A proline in an exposed loop gives this site its character, offering a small, nonpolar ring for side chains to lean against. It belongs to our target, a YlxR domain-containing protein from Chloroflexota.

The target sequence: MSSKNKNHVPFRMCIVCREKFNQNQLLRVSFRSGYIKILPNSDDDGRGCYVCNTSKCIKGLTKQTVENGLRTGLSDVDWSRLDSQLNKLVVKAK

The starting minibinder: QPPPPFDFAFLNRLRRIAERYFRKGGIKAAKREAERLAKRAEKEQGNKNAEITAVLILSDLEQ

Here is the predicted structure of the unmutated complex.
């Protein structure tokens, strides 16, 4: 019933629009050992940044924006894979 | 306009199911089942992020 931790959802800033939202309202972009993940997963230990799950903010992600958010460089191959995933999200946005 | 929240319980459940179908029938089987379940979750549960959740899971499987 009552719990101290049931409302403990951290706020994170979208790296595109720079507004703050609850973490469960954002996509988490993370990069680890050549593996890029774009899932809303709060348990992932990899380096991560956050973006709104909206076409406007997803379209605003660029290689440089993501590199800045992750504080690391991305190879062209890693960026190409992320860009491909982003394009799938934009096509599905209604 | 705040984005609708992700349902992490649905996400975790859909990932397990999609992984099982992927092992048995590859990406085509996983996609067919994940999309079917996401459509049901949207219609029956009001899960506004269900389709996008399926897209994200399927993209992760293909890596």
């Amino acid at each position: 019933m009552s719990s101290k931790n049931k409302n403990h959802v951290p706020f994170r800033m979208c790296i595109v629009c720079r507004e703050k939202f609850n973490q469960n309202q954002l996509l988490r972009v993370s990069f680890r050992s050549g593996y890029i993940k774009i899932l809303p997963n709060s348990d992932d230990d990899g380096r991560g940044c956050y973006v709104c799950n909206t076409s406007k903010c997803i379209k605003g992600l660029t290689k440089q924006t993501v590199e800045n958010g992750l504080r690391t460089g991305l190879s062209d191959v890693d960026w190409s894979r992320l860009d491909s995933q982003l394009n799938k999200l934009v096509v599905k946005a209604k | 306009q705040p984005p609708p929240p992700f349902d992490f319980a649905f996400l975790n459940r859909l990932r397990r199911i999609a992984e099982r179908y992927f092992r048995k029938g590859g990406i085509k089987a996983a996609k067919r089942e994940a999309e079917r379940l996401a459509k049901r979750a949207e219609k029956e549960q009001g899960n506004k992020n269900a389709e996008i959740t399926a897209v994200l899971i399927l993209s992760d499987l293909e890596q």

That proline is the target's Pro40, and the binder meets it with Phe6, Phe8 and Leu11. The binder's N-terminal loop runs past the target's Asn24 and Gln25, while its third helix lies against Leu27, Ile38 and Leu89. Every structure we discuss, and every gain, loss or neutral effect, is estimated by computation rather than measured.

Each variant builds on the current lead, initially the starting design. Mutations are always in the binder, and the residues they touch are the target's.

## Leu56→Trp and Asp60→Phe

We begin in helix 3, where Leu56 packs against Leu27, Ile38 and Leu89, and Asp60 hydrogen-bonds to Tyr35. Enlarging both is predicted to be strongly deleterious, so we keep the starting design. No reliable bound arrangement emerges. Tryptophan may overfill the hydrophobic patch, and phenylalanine cannot make aspartate's hydrogen bond.

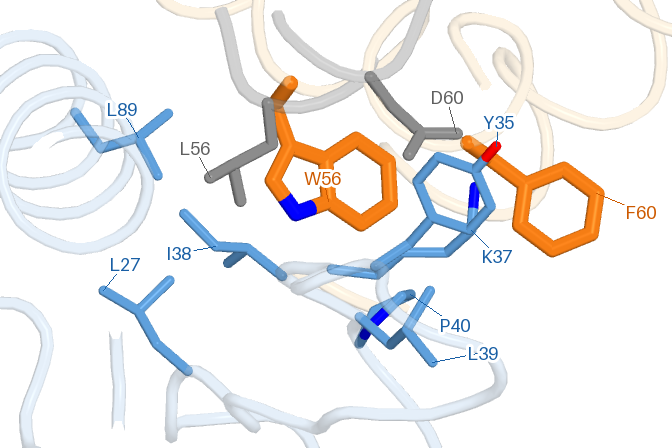
Leu56→Trp and Asp60→Phe near the target's Leu27, Tyr35, Ile38 and Leu89, with old side chains gray, new ones orange and target residues blue. These views use one predicted model apiece and draw its polar contacts as dashes; the description keeps to bonds found in a majority of the models.

## Pro5→Glu and Asn49→Phe

Pro5 rests on the target's Asn24, and Asn49 hydrogen-bonds to Asn53. The predicted effect is sharply negative, and the lead stands. The binder cannot be placed with confidence; a floppier loop or the missing polar partner for Asn53 could be responsible.

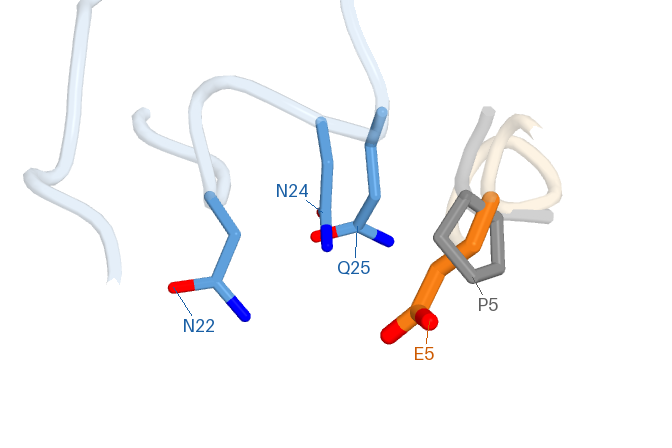
Pro5→Glu beside the target's Asn22, Asn24 and Gln25.

## Pro4→Phe and Leu11→Tyr

Pro4 only grazes Asn24 and Gln25, while Leu11, in helix 1, sits on Pro40. This pair is predicted to improve binding and becomes the current lead.

Phe4 hydrogen-bonds through its backbone to Asn53, and Tyr11 stays on Pro40. The binder's Glu42 gains a salt bridge to Lys94, though Pro5, Ser59 and Asp60 lose contacts. Aromatic rings pair well with proline, and replacing Pro4 frees a backbone NH, so either mutation might help.

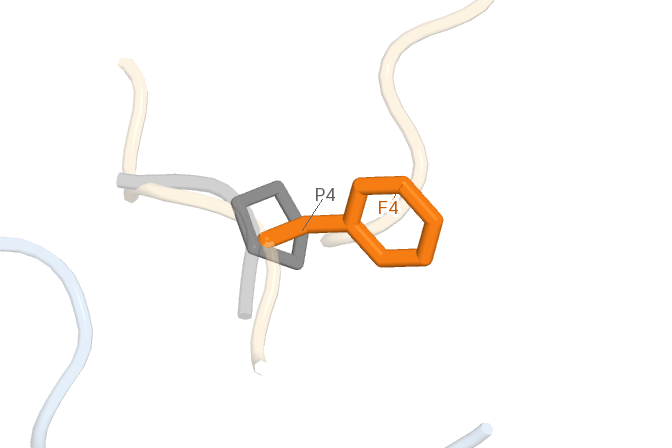
Pro4→Phe, with no target residue near enough to be drawn.

## Phe6→Val and Val55→Leu

Phe6 makes a backbone-to-backbone hydrogen bond with Asn24 and packs on Leu27, Pro40 and Asn53. Val55 touches Lys88 and Leu89. The modelled interaction gets much weaker, and we discard the variant.

Val6 keeps the backbone bond but packs only on Pro40, and Leu55 merely brushes Lys92. Contacts from the binder's Glu42, Asn49 and Leu56 also go. Valine is probably too short to fill the ring's place, though Leu55 may share the blame.

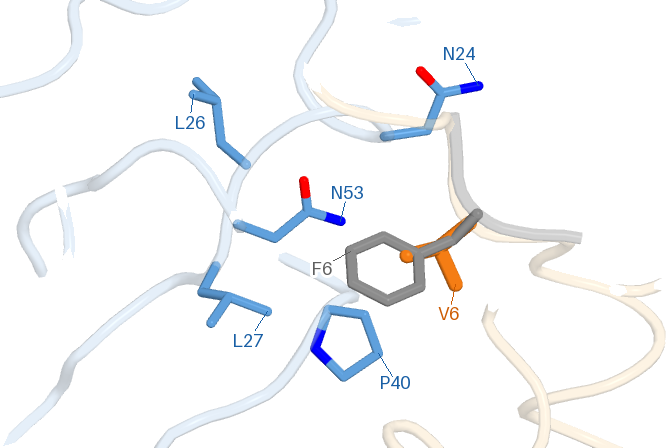
Phe6→Val among the target's Asn24, Leu27, Pro40 and Asn53.

## Phe6→Asn and Lys48→Leu

Now the ring lying between Leu27, Pro40 and Asn53 becomes a small amide, and Lys48, which hardly reaches Lys94, becomes leucine. This is predicted to destabilize the complex severely, leaving the lead unchanged. There is no dependable pose to inspect, but losing the ring's broad nonpolar surface is the likelier cause.

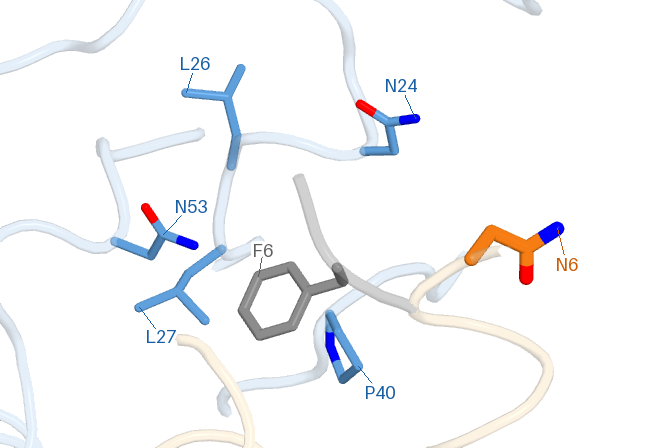
Phe6→Asn laid onto the earlier design's pose, near the target's Asn24, Leu27, Pro40 and Asn53.

## Gln1→Arg and Asp60→Glu

Gln1 has no steady partner, and Asp60 now just skims Lys37. The changes are predicted to be neutral and are not kept. Arg1 grazes Lys94, and Glu60 grazes Lys37 and Leu39, presumably too lightly to matter.

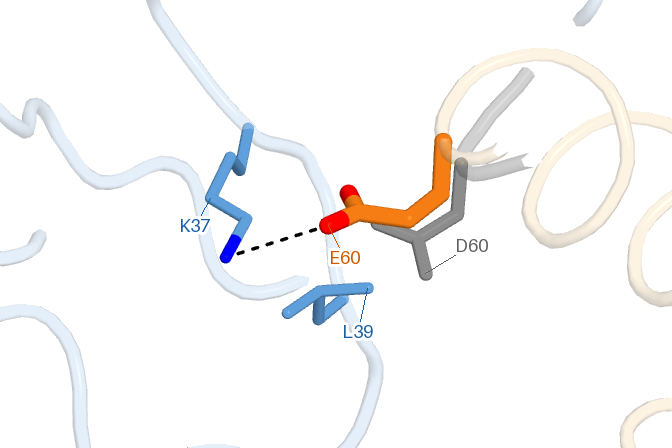
Asp60→Glu beside the target's Lys37 and Leu39.

## Pro5→His and Tyr11→Leu

Pro5 lies loosely against Asn24 and Gln25, and Tyr11 packs on Pro40. The variant is predicted to impair binding greatly, so both stay as they are.

His5 actually packs on Asn24 and Gln25, and Leu11 on Pro40 and Asn41, while the binder's Glu51 and Val55 slip off Lys92 and Lys88. The local contacts do not explain the drop. Proline's stiffness or tyrosine's ring may be what is missed.

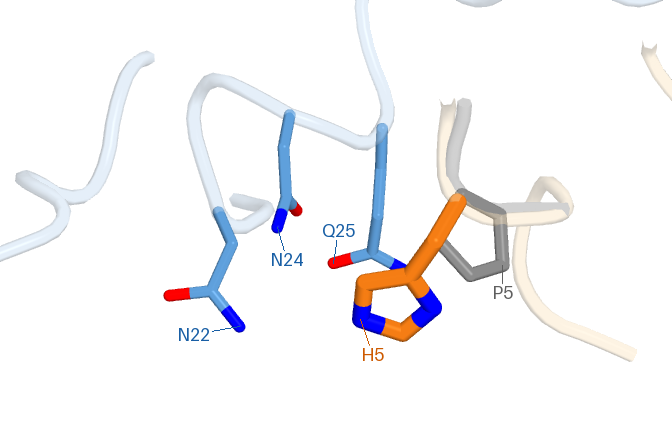
Pro5→His next to the target's Asn22, Asn24 and Gln25.

## Phe6→Trp and Glu42→Gln

Phe6, on Leu27, Pro40 and Asn53, grows larger, while Glu42 in helix 2 gives up the charge that pairs with Lys94. The modelled interaction is essentially unchanged, and the lead stays.

Trp6 leaves Pro40 but adds packing on Asn24 and Leu26 and hydrogen-bonds to the Leu26 backbone. Gln42 scarcely touches Lys94, and the binder's Asn49 loses its bond to Asn53. A larger ring seems to fit, with gains and losses perhaps cancelling.

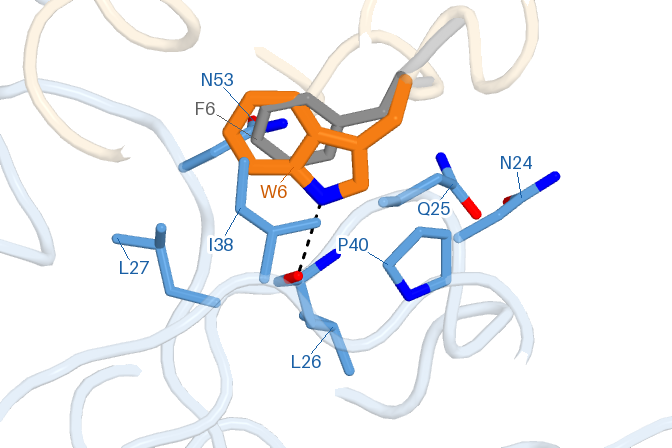
Phe6→Trp among the target's Asn24, Leu26, Leu27, Pro40 and Asn53.

## Phe6→Tyr and Lys39→Glu

Here the same ring, anchored at Asn24, receives a hydroxyl. The binder's Lys39, in helix 2 with no lasting target contact, reverses its charge. The predicted effect is positive, and we carry both mutations forward.

Tyr6 keeps the backbone bond and the packing on Pro40 and Asn53, leaves Leu27, and adds a hydrogen bond to Asn53. The binder's Phe4 and Ser59 settle onto Lys94 and Gln85. A polar-tipped ring plausibly suits this partly polar surface. Glu39 still has no steady partner, but could help through longer-range attraction to the target's lysines.

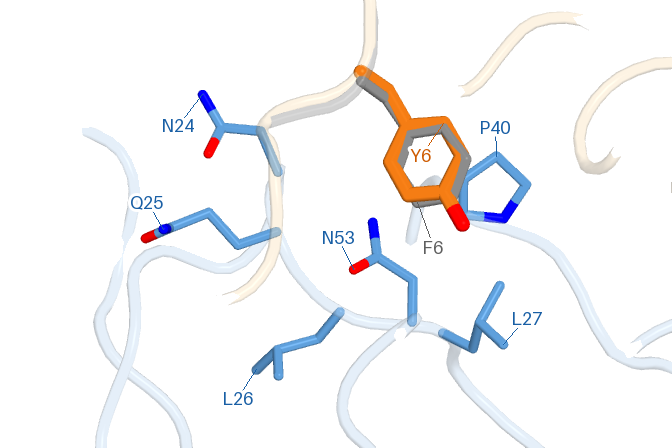
Phe6→Tyr among the target's Asn24, Leu26, Pro40 and Asn53.

## Ile52→Val and Glu62→Met

Both sit in helix 3, Ile52 against Lys92 and Ala93, and Glu62 faintly touching Lys88. Together they are predicted to be highly deleterious, and neither is kept.

Val52 loses Ala93, Met62 finds no partner, and the binder's Phe4 comes off Lys94. Isoleucine's extra carbon may matter, as may the negative charge near Lys88.

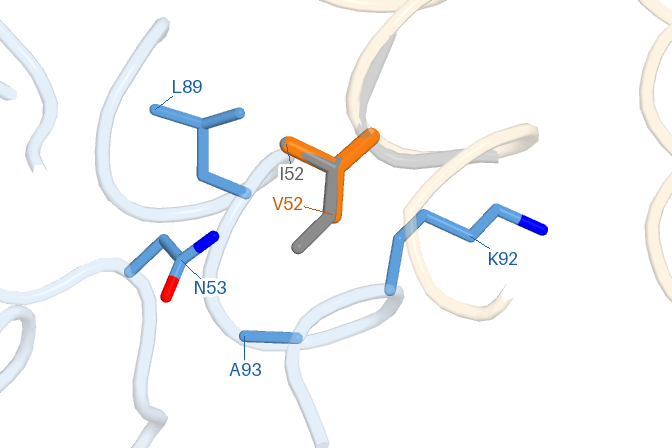
Ile52→Val facing the target's Asn53, Leu89, Lys92 and Ala93.

## Val55→Tyr and Leu56→Phe

Val55 packs on Lys88 and Leu89, and Leu56 on Leu27, Ile38, Pro40 and Leu89. With rings at both positions, the modelled interaction gets far weaker, and we stay with the lead.

Tyr55 loses Leu89, Phe56 loses Pro40, and the binder's Phe4, Glu42 and Glu51 let go of Lys94 or Lys92. The added bulk probably keeps helix 3 from seating properly.

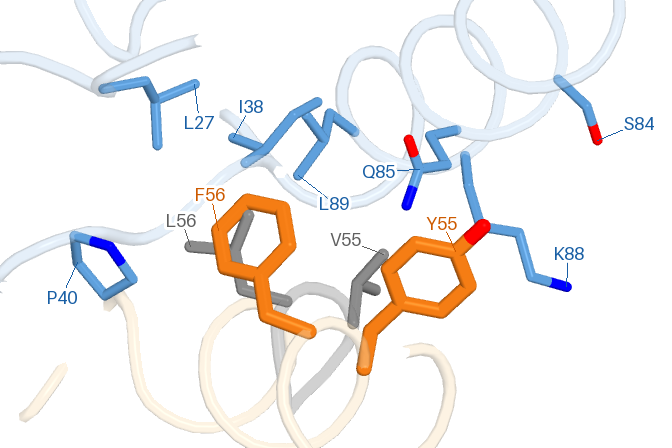
Val55→Tyr and Leu56→Phe near the target's Leu27, Ile38, Pro40, Lys88 and Leu89.

## Phe8→Tyr and Ile52→Val

Phe8, in helix 1, covers Asn24, Pro40 and Asn41, while Ile52 touches Lys92 and Ala93. This pair is predicted to destabilize the complex markedly and is set aside.

Tyr8 loses Asn41, Val52 trades Ala93 for Leu89, and the binder's Phe4 again leaves Lys94. Both valine variants lose Ala93, which casts suspicion on the shorter side chain without clearing either partner mutation.

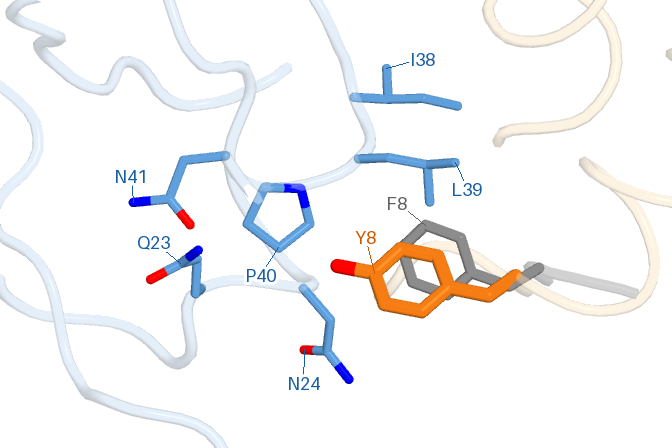
Phe8→Tyr beside the target's Asn24, Pro40 and Asn41.

## Pro2→Met and Ile52→Asp

Pro2 only brushes Phe21, and Ile52 lies on Lys92 and Ala93. The predicted effect is strongly negative, so the lead holds. No convincing complex forms. Even beside a lysine, aspartate is probably a poor substitute for nonpolar packing, although Met2 could contribute.

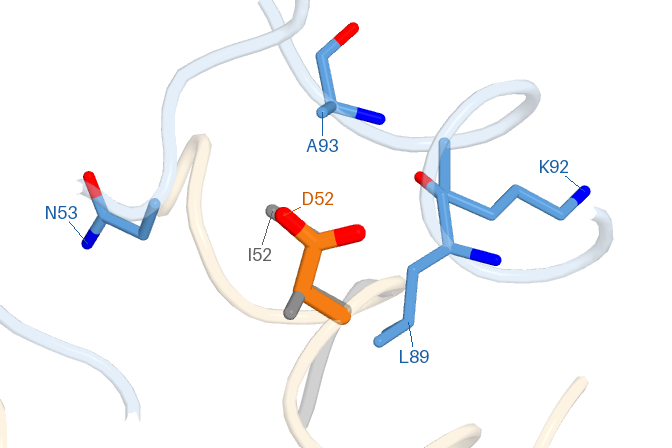
Ile52→Asp laid onto the earlier design's pose, near the target's Asn53, Leu89, Lys92 and Ala93.

## Glu51→Gly and Gln63→Ser

Glu51 leans on Lys92. Gln63, at the binder's C-terminus, packs on Tyr35 and hydrogen-bonds to the Ile36 backbone. Shrinking both is predicted to be beneficial, and this variant becomes the current lead.

Gly51 hardly touches Lys92, while Ser63 both packs on and hydrogen-bonds to Tyr35. Farther away, the binder's Pro3 reaches Thr54, and Tyr6 packs on Leu26 and bonds to its backbone. Smaller side chains may let the whole binder settle more snugly, but we cannot divide the credit.

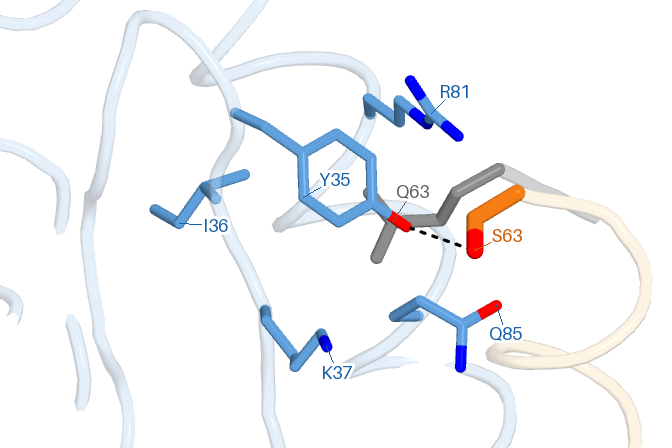
Gln63→Ser near the target's Tyr35, Ile36 and Lys37.

## Pro3→Leu and Tyr6→Phe

Pro3 packs on Phe21, Gln25, Cys52 and Thr54. Tyr6 nestles among Asn24, Gln25, Leu26, Pro40 and Asn53, bonding to the Leu26 backbone. The variant is predicted to impair binding substantially, and we drop it.

Leu3 loses Thr54, and Phe6 regains Leu27 but loses Leu26 and Pro40. The binder's Phe4 and Pro5 also shed contacts, which a new salt bridge from Glu62 to Lys88 does not offset. The loop likely depends on the proline, the hydroxyl, or both.

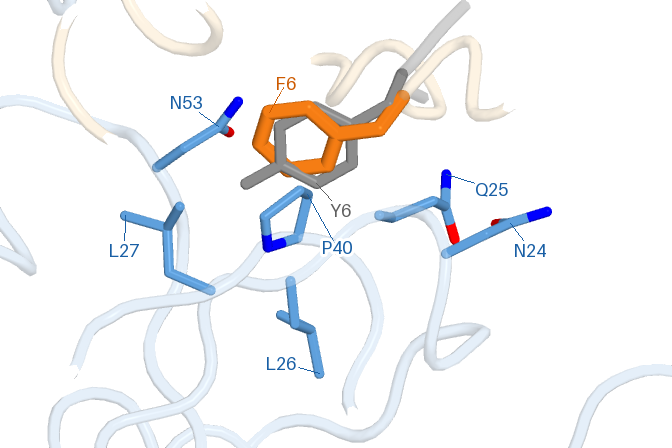
Tyr6→Phe among the target's Asn24, Gln25, Leu26, Pro40 and Asn53.

## Glu42→Gln and Leu56→Met

Glu42 pairs with Lys94, and Leu56 sits among Leu27, Ile38, Pro40 and Leu89. The modelled interaction weakens drastically, and the lead is retained. No trustworthy pose is found. Gln42 appeared earlier in a neutral variant, so flexible methionine is the stronger suspect, though Trp6 may have masked a cost there.

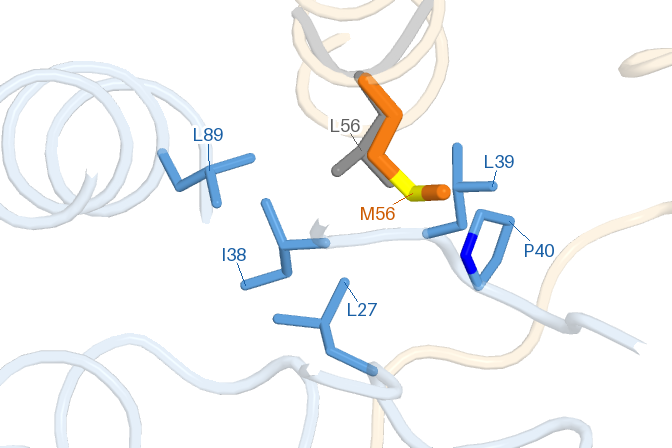
Leu56→Met laid onto the earlier design's pose, near the target's Leu27, Ile38, Pro40 and Leu89.

## What the target wants

The best design carries Pro4→Phe, Phe6→Tyr, Leu11→Tyr, Lys39→Glu, Glu51→Gly and Gln63→Ser. It is predicted to bind far better than the start, with a confidently modelled interface.

Its sequence: QPPFPYDFAFYNRLRRIAERYFRKGGIKAAKREAERLAERAEKEQGNKNAGITAVLILSDLES

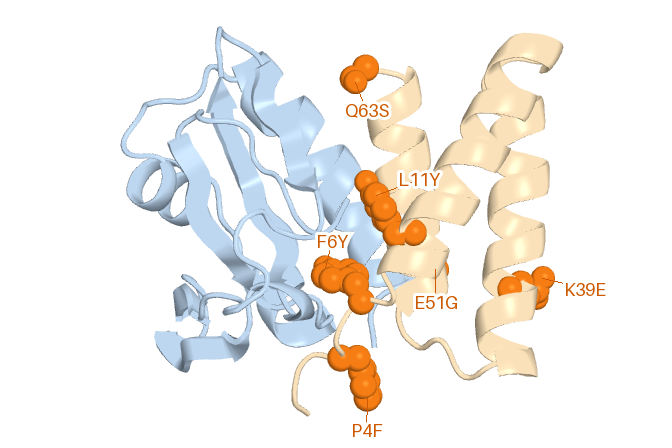
The final complex, with the target pale blue, the binder pale orange and side chains that differ from the start shown as orange spheres.

Because mutations came in pairs, each preference is an inference. The predictions favor an aromatic ring at binder position 6, ideally tyrosine, which both packs and hydrogen-bonds to the target's Leu26 backbone. They favor Phe8 and Tyr11 on the target's Pro40, and prolines at binder positions 3 and 5 along the target's Gln25.

In helix 3, they favor branched aliphatic side chains of just the right size: Ile52 and Val55 against the target's Leu89 and Lys92, and Leu56 against its Leu27 and Ile38. At the rim, the binder's Glu42 and Asp60 meet the target's Lys94 and Lys37, and small residues suit binder positions 51 and 63.

The predictions argue against shrinking binder position 6, shortening or charging position 52, enlarging position 55, and replacing the leucine at position 56.